Side-chain preferences of a minibinder for an ArsR/SmtB family transcription factor

The target was an ArsR/SmtB family transcription factor from Actinomycetes, or possibly one domain of it. Its site was a largely hydrophobic helical surface, bordered by arginines and by the loop at the start of the chain.

Target sequence: MHFIAGDWEQRPGVPQSLIRDRLAAIAEPGRFEMCRHLLGEPITTSELAKRMGVSEPQVSRHLKRLRQVGLVTSRREGRMIYHRLHPQLVLSLGSDVLTAIMR

The starting design was a 92-residue minibinder: SKDFLDLSAEEQLEIAEKFLDAGLAREKNGEDLFVEIVIMLVIGATFETVKGNKMSPKAEKLLKRIRKKIGKYSKEAAEIFDELVEQAKEEQ

Backbone model:
Amino acid sequence: MHFIAGDWEQRPGVPQSLIRDRLAAIAEPGRFEMCRHLLGEPITTSELAKRMGVSEPQVSRHLKRLRQVGLVTSRREGRMIYHRLHPQLVLSLGSDVLTAIMR
Amino acid sequence: SKDFLDLSAEEQLEIAEKFLDAGLAREKNGEDLFVEIVIMLVIGATFETVKGNKMSPKAEKLLKRIRKKIGKYSKEAAEIFDELVEQAKEEQ
Repeated sequence: MHFIAGDWEQRPGVPQSLIRDRLAAIAEPGRFEMCRHLLGEPITTSELAKRMGVSEPQVSRHLKRLRQVGLVTSRREGRMIYHRLHPQLVLSLGSDVLTAIMR
Repeated sequence: SKDFLDLSAEEQLEIAEKFLDAGLAREKNGEDLFVEIVIMLVIGATFETVKGNKMSPKAEKLLKRIRKKIGKYSKEAAEIFDELVEQAKEEQ
């Protein structure tokens, strides 16, 4: 896994509602499994569906939820759309949760 | 917010290890998804700790303890932990 950005920005705190929404999005078993497949190189909807053994519409619904909470980004490259985990937001979720718990 | 990341590296790792211990205690209850989520959160928090701090000998011992506990549950998760810790140290 080689997606760590060199331009790590210091951020203001994340609202607790967004932290909860991100946790809820990941806690769904299909979306958690999807995140495992998204750890590597950017991947298309079609390839993700193939690896998970589910339909493309189902993958699209999971990706939409993960995008809505900021944990997945999608980028068009030519005729294809590639998806990846957002490295800073995914890796910072742990400290966000621990900060919220400490309050 | 900066509450967790404002602590010393040692305090951050001590808190992360306690959170990991609490999650791993749930493995016996068949709560595998919850345990995996806790491990993911600990990996991310540890990455930020290492990225933002020079690791003292005490902090290195805490890292090794956390790594060992993750590895007892999942070899794959421990490999991800190792890769991310290495990347965090290279970016200092």

All structures and binding effects described here were computed, and none was measured. In the starting model, the binder's second helix lay across the site, its N-terminal loop ran along the target's C-terminal helix, and its fourth helix approached the target's N-terminus. A script chose the mutations and made each variant from the template, meaning the best design up to that point.

With p.Phe4Leu, computed binding went down sharply. Phe4, in the binder's N-terminal loop, had rested against target Ser95, Leu98, Thr99 and Met102, with a backbone hydrogen bond to Thr99. The variant could not be placed reliably on the target. Leucine is also hydrophobic, so the ring's size or flat shape probably mattered.

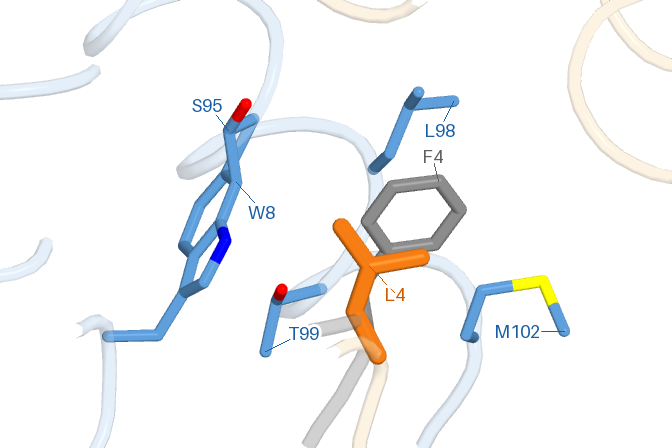
The p.Phe4Leu mutation, with the old side chain in gray, the new one in orange, and target residues including Leu98, Thr99 and Met102 in blue. Only one of the repeated predictions is pictured each time, with dashes for its possible hydrogen bonds; the text follows the consensus of the predictions, so the two can differ.

At the same position, p.Phe4Ile came out far behind in the prediction, again without a dependable binding mode. Isoleucine branches near the backbone and offers no flat face, which strengthened the inference that a smaller aliphatic group could not cover this stretch of target helix.

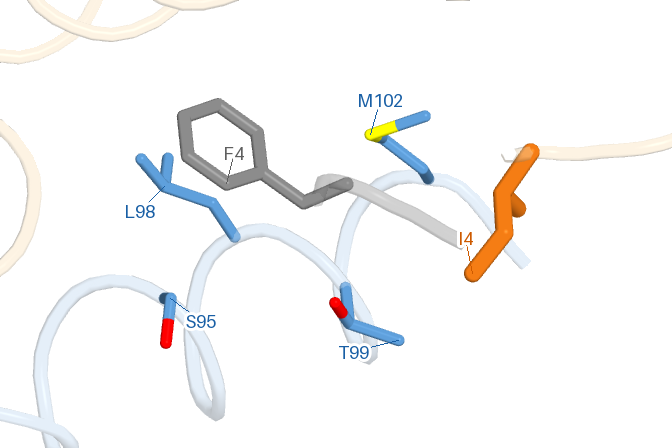
The p.Phe4Ile variant laid onto the template's pose, beside target Ser95, Leu98, Thr99 and Met102.

The mutation p.Gly44Arg, in the second helix, sent computed binding steeply down. The glycine had only grazed target Leu91, and with arginine the binder's position became uncertain. Having no side chain here may have let the helix approach closely, leaving little room for a long, charged group.

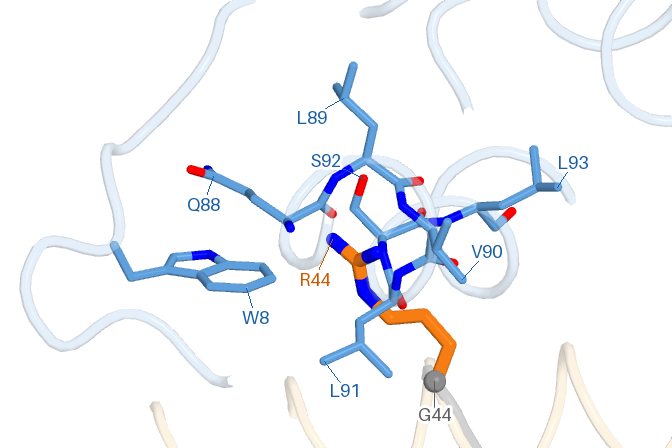
The p.Gly44Arg variant superimposed on the template's pose, near target Trp8, Leu91, Ser92 and Leu93.

The pair p.Ile15Met + p.Glu91Ser came out ahead in the prediction and became the template. In the binder's first helix, Ile15 had scarcely reached target Leu98 and Met102, whereas the longer, flexible methionine packed against both. Binder Phe19 also gained a contact with target Ile101. In the fourth helix, Glu91 had brushed target Ala5, and serine made no lasting contact. Better hydrophobic packing seemed the likelier explanation, but neither mutation was tested alone.

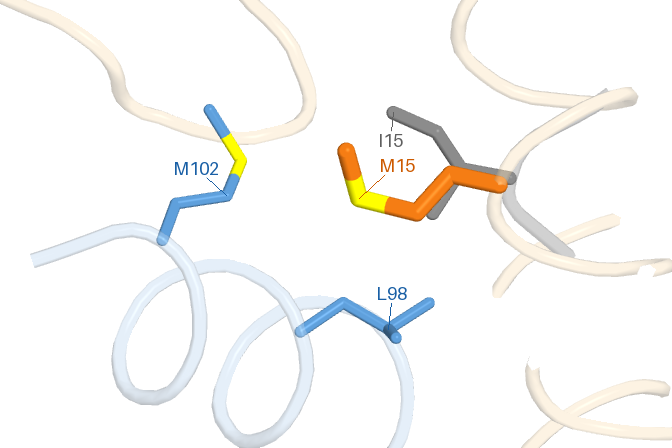
The p.Ile15Met mutation with target Leu98 and Met102.

Computed binding went far down with p.Leu41His + p.Gly44Trp, and no convincing complex emerged. Leu41, in the binder's second helix, had nestled among target Leu23, Leu93, Gly94 and Val97. Histidine would bring polarity into that greasy patch, while tryptophan would add great bulk near target Leu91. Either could have been responsible.

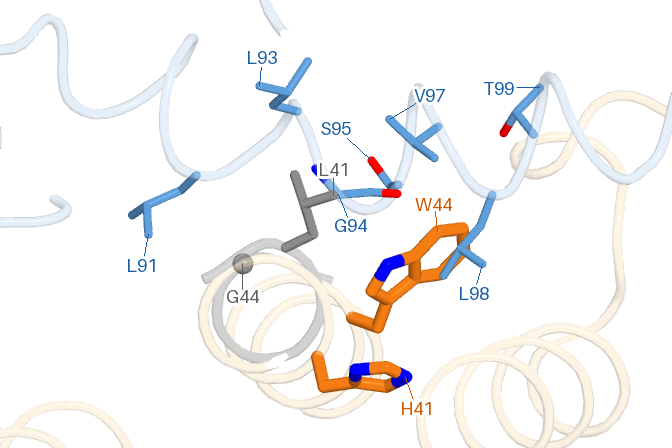
The p.Leu41His + p.Gly44Trp variant laid onto the template's pose, near target Leu91, Leu93, Gly94 and Val97.

In the fourth helix, p.Gln87Ile came out behind in the prediction. The glutamine had hydrogen-bonded to the backbone of target Ala5, which an isoleucine side chain cannot do, and the new residue found no steady partner. Binder Phe47 also lost target Ala5, and binder Glu48 lost target Trp8, suggesting that the bond had helped hold the target's N-terminal loop in place.

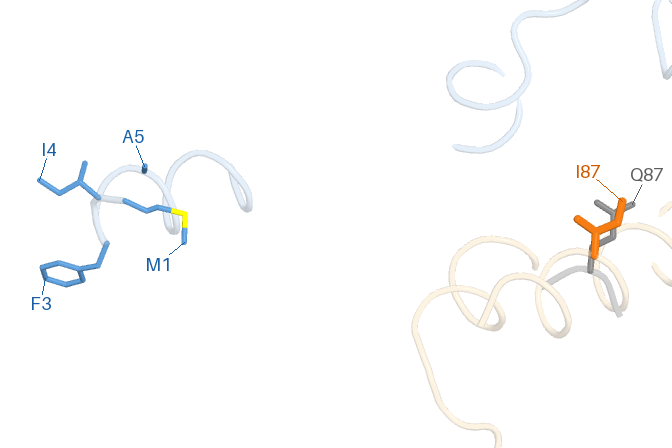
The p.Gln87Ile mutation beside target Met1, Phe3, Ile4 and Ala5.

The variant p.Phe19Asp fell far behind in the prediction. From the binder's first helix, the ring had lain against target Leu98 and Ile101, and with aspartate there was no trustworthy placement. A short carboxylate would both give up that packing and be costly to bury against hydrocarbon.

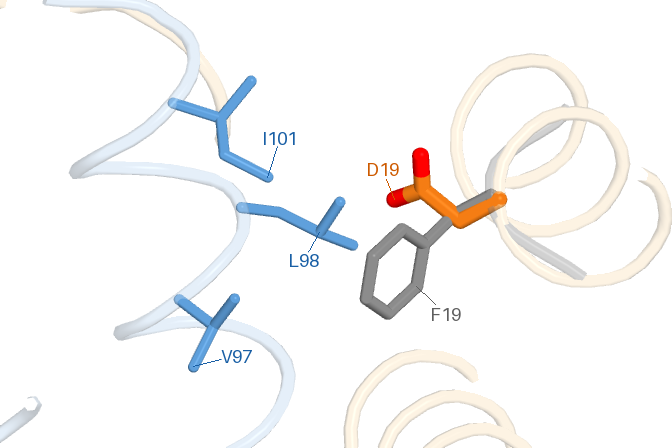
The p.Phe19Asp variant overlaid on the template's pose, with target Val97, Leu98 and Ile101.

With p.Lys51Arg, in the second helix, computed binding went down a long way. Arginine kept the positive charge and leaned on target Trp8 as lysine had, but binder Phe47 lost its contacts with target Ala5, Trp8 and Leu91. The broader guanidinium group may have disturbed that ring, one helical turn away.

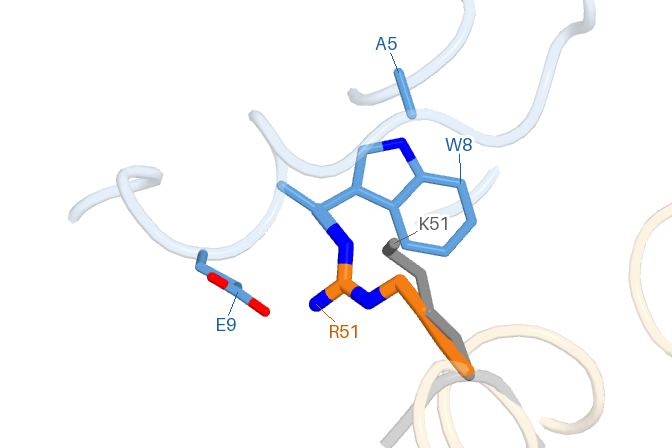
The p.Lys51Arg mutation near target Ala5, Trp8 and Glu9.

Computed binding went up with p.Lys2Leu, which was carried forward. In the binder's N-terminal loop, lysine had made only glancing contact with target Met102, while leucine settled against it, plausibly because its nonpolar end suited methionine better. Far from the mutation, binder Leu84 also picked up target Phe3.

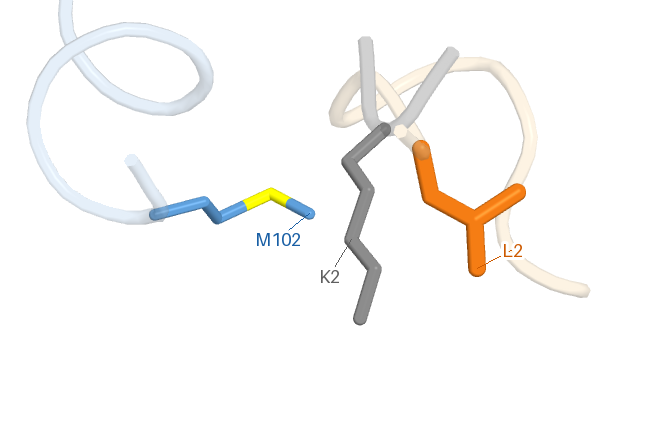
The p.Lys2Leu mutation next to target Met102.

On this new template, p.Leu41Arg came out far behind in the prediction. The leucine's fit among target Leu23, Leu93, Gly94 and Val97 gave way to an uncertain arrangement of the two proteins. Arginine was probably too long for this patch, which also offered nothing to balance its charge.

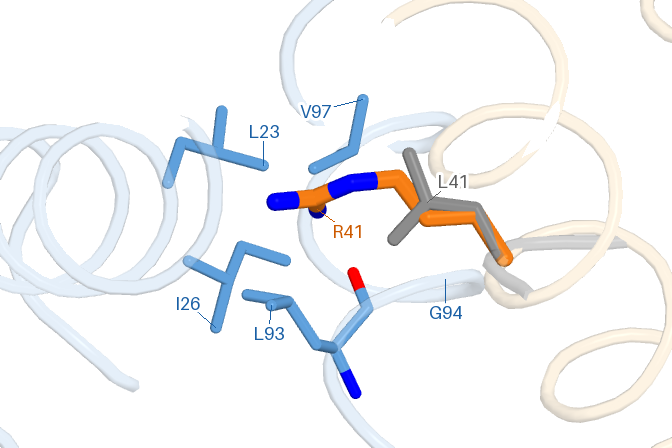
The p.Leu41Arg variant laid onto the template's pose, among target Leu23, Ile26, Leu93, Gly94 and Val97.

Together, p.Leu7Ala + p.Gln87Lys drove computed binding sharply down and left no reliable pose. Leu7, in the binder's loop, had packed against target Met102, and binder Gln87 had hydrogen-bonded to the backbone of target Phe3 and Ala5. Alanine has less reach, and lysine cannot both donate and accept hydrogen bonds as an amide does, but the two effects could not be separated.

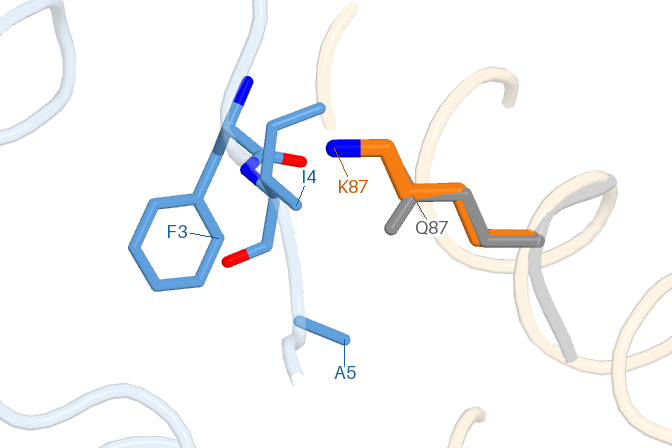
The p.Gln87Lys mutation, with the variant laid onto the template's pose, beside target Phe3, Ile4 and Ala5.

The prediction put p.Phe4Arg far behind, with no credible docking in place of the ring's contacts around target Leu98 and Met102. Arginine is large and has a planar tip, but it is charged. Taken with leucine and isoleucine, it suggested that this position needed a side chain both broad and nonpolar.

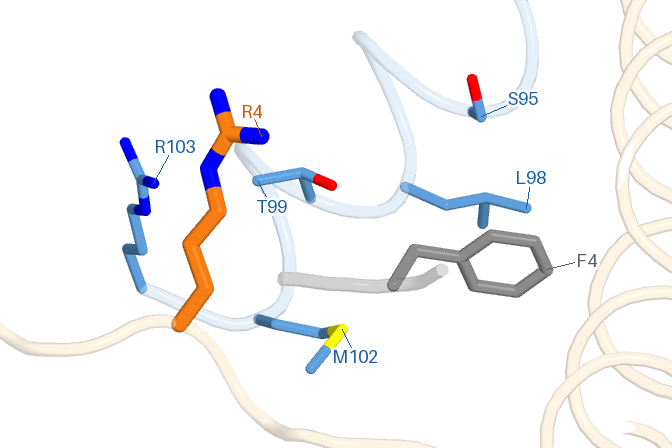
The p.Phe4Arg variant superimposed on the template's pose, with target Ser95, Leu98, Thr99, Met102 and Arg103.

One residue along, p.Leu5Asp took computed binding far down, and the complex was no longer well defined. The leucine had packed only against target Ser95, which hardly explained so large a loss. A new charge may have unsettled the binder loop that presented Phe4.

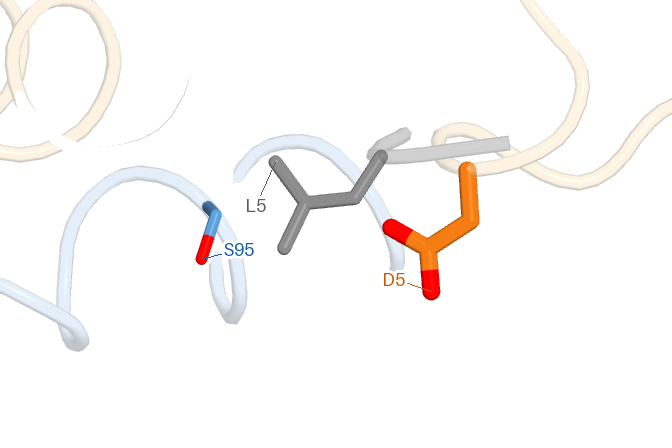
The p.Leu5Asp variant overlaid on the template's pose, next to target Ser95.

With p.Leu41Ser, the design came out far behind in the prediction and could not be positioned with confidence. Serine would leave the space between target Leu23, Leu93 and Val97 mostly empty. Since small and large polar replacements had both fared badly, the common cause was probably the loss of a well-fitted hydrophobic group.

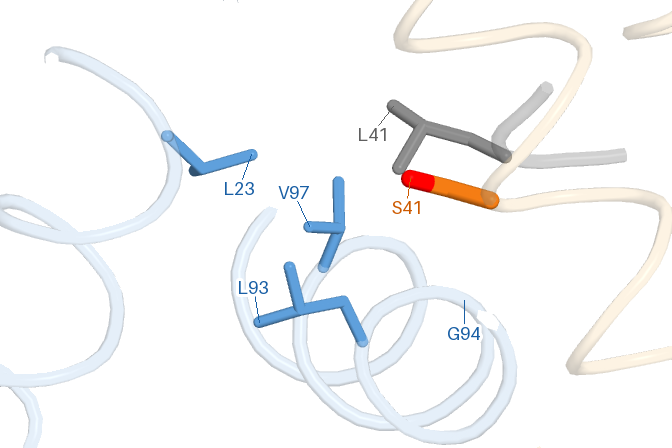
The p.Leu41Ser mutation among target Leu23, Leu93, Gly94 and Val97.

Computed binding went down with p.Leu2Glu + p.Met40Gln. Where binder Leu2 had packed against target Met102, glutamate only skimmed target Thr99, Met102 and Arg103. In the second helix, Met40 had rested on target Ile26, and glutamine kept no stable contact. Binder Ser91 gained target Ala5, but binder Leu84 lost target Phe3, and binder Gln87 lost its bond to target Ala5. Both mutations made a hydrophobic contact residue polar, so either may have contributed.

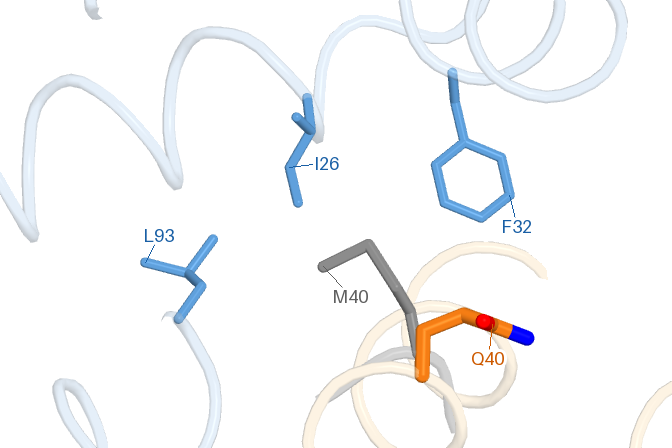
The p.Met40Gln mutation with target Ile26, Phe32 and Leu93.

The second-helix mutation p.Glu48Tyr came out far behind in the prediction. Glutamate had lain against target Trp8 and Ser92 and hydrogen-bonded to target Ser95, whereas the variant had no clear binding mode. The rigid ring was perhaps too bulky to fit there while preserving that bond.

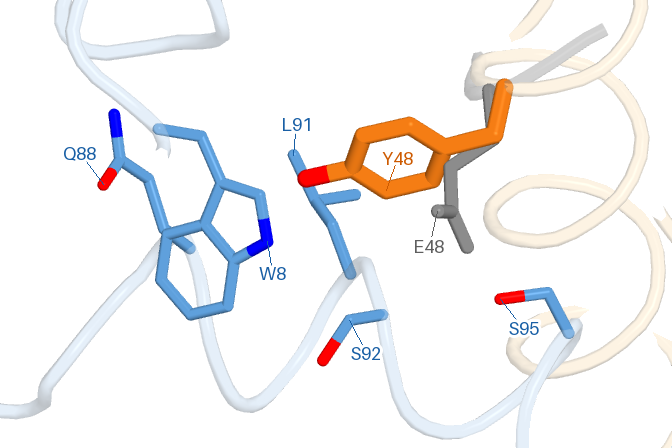
The p.Glu48Tyr mutation near target Trp8, Leu91, Ser92 and Ser95.

For p.Leu7Thr, computed binding went down steeply. Leucine had packed against target Met102, but the shorter, more polar threonine hardly reached it. This single mutation suggested that hydrophobic reach from binder position 7 mattered in its own right.

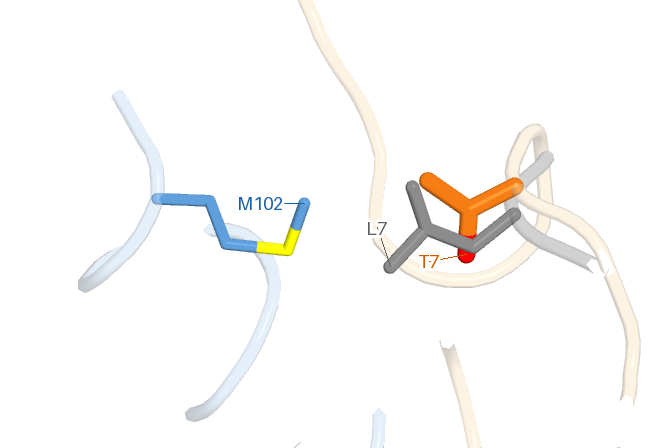
The p.Leu7Thr mutation beside target Met102.

In the fourth helix, p.Glu83Asp came out ahead in the prediction and joined the template. Glutamate had by then been packing against and hydrogen-bonding to target His2, and aspartate did the same with a shorter side chain. A hydrogen bond appeared elsewhere, between binder Ser1 and target Arg103, but the local contacts did not explain the gain.

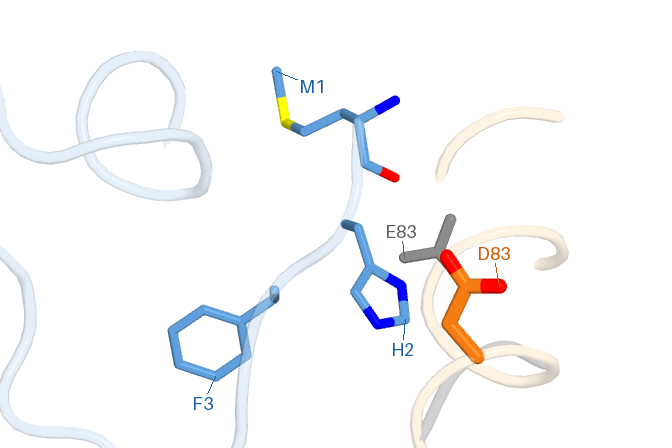
The p.Glu83Asp mutation with target Met1, His2 and Phe3.

Reversing that charge with p.Asp83Lys sent computed binding far down, and no dependable complex remained. Both acidic residues had engaged target His2, so the position may have needed a hydrogen-bond acceptor or a negative charge near the target's N-terminus. Lysine's side chain supplied neither.

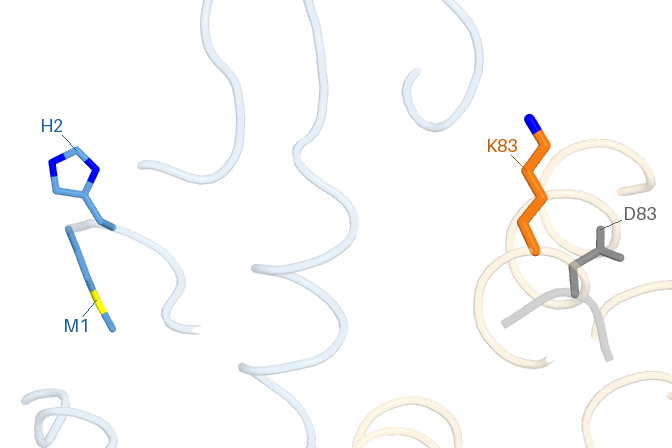
The p.Asp83Lys variant laid onto the template's pose, beside target Met1 and His2.

The best design overall carried p.Lys2Leu + p.Ile15Met + p.Glu83Asp + p.Glu91Ser. It came out far ahead of the starting design in the prediction, with a confidently modelled interface.

Final sequence: SLDFLDLSAEEQLEMAEKFLDAGLAREKNGEDLFVEIVIMLVIGATFETVKGNKMSPKAEKLLKRIRKKIGKYSKEAAEIFDDLVEQAKESQ

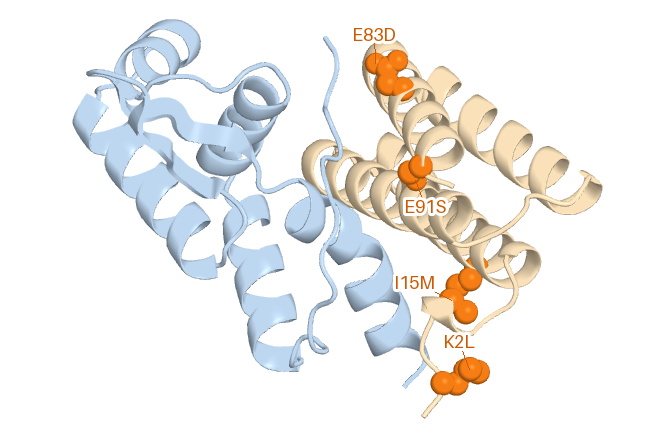
The whole final complex, with the target in pale blue, the binder in pale orange, and side chains that differ from the start as orange spheres.

The predictions favored a binder that wrapped the target's C-terminal helix, especially Leu98, Ile101 and Met102, in nonpolar side chains. On the binder, that meant phenylalanines at positions 4 and 19, leucines at 2, 5 and 7, and possibly methionine at 15. Along the second helix they favored leucine at 41 for the hydrophobic patch and glycine at 44, with Met40 against target Ile26 and an undisturbed Phe47 against target Trp8 and Leu91. Binder Leu33, Glu36 and Ile37 covered target F32's neighborhood, with Glu36 salt-bridged to target Arg36, though none of these was varied.

Elsewhere the predictions favored particular polar residues on the binder: glutamate at 48 for target Ser95, lysine at 51 for target Trp8, an acid at 83, preferably aspartate, for target His2, and glutamine at 87 for the backbone of the target's N-terminal loop. The changes to avoid, by these predictions, were putting charged or polar groups into the hydrophobic contacts, shrinking the side chains that made them, adding bulk at binder positions 44, 48 or 51, and removing the groups that hydrogen-bonded to that target loop.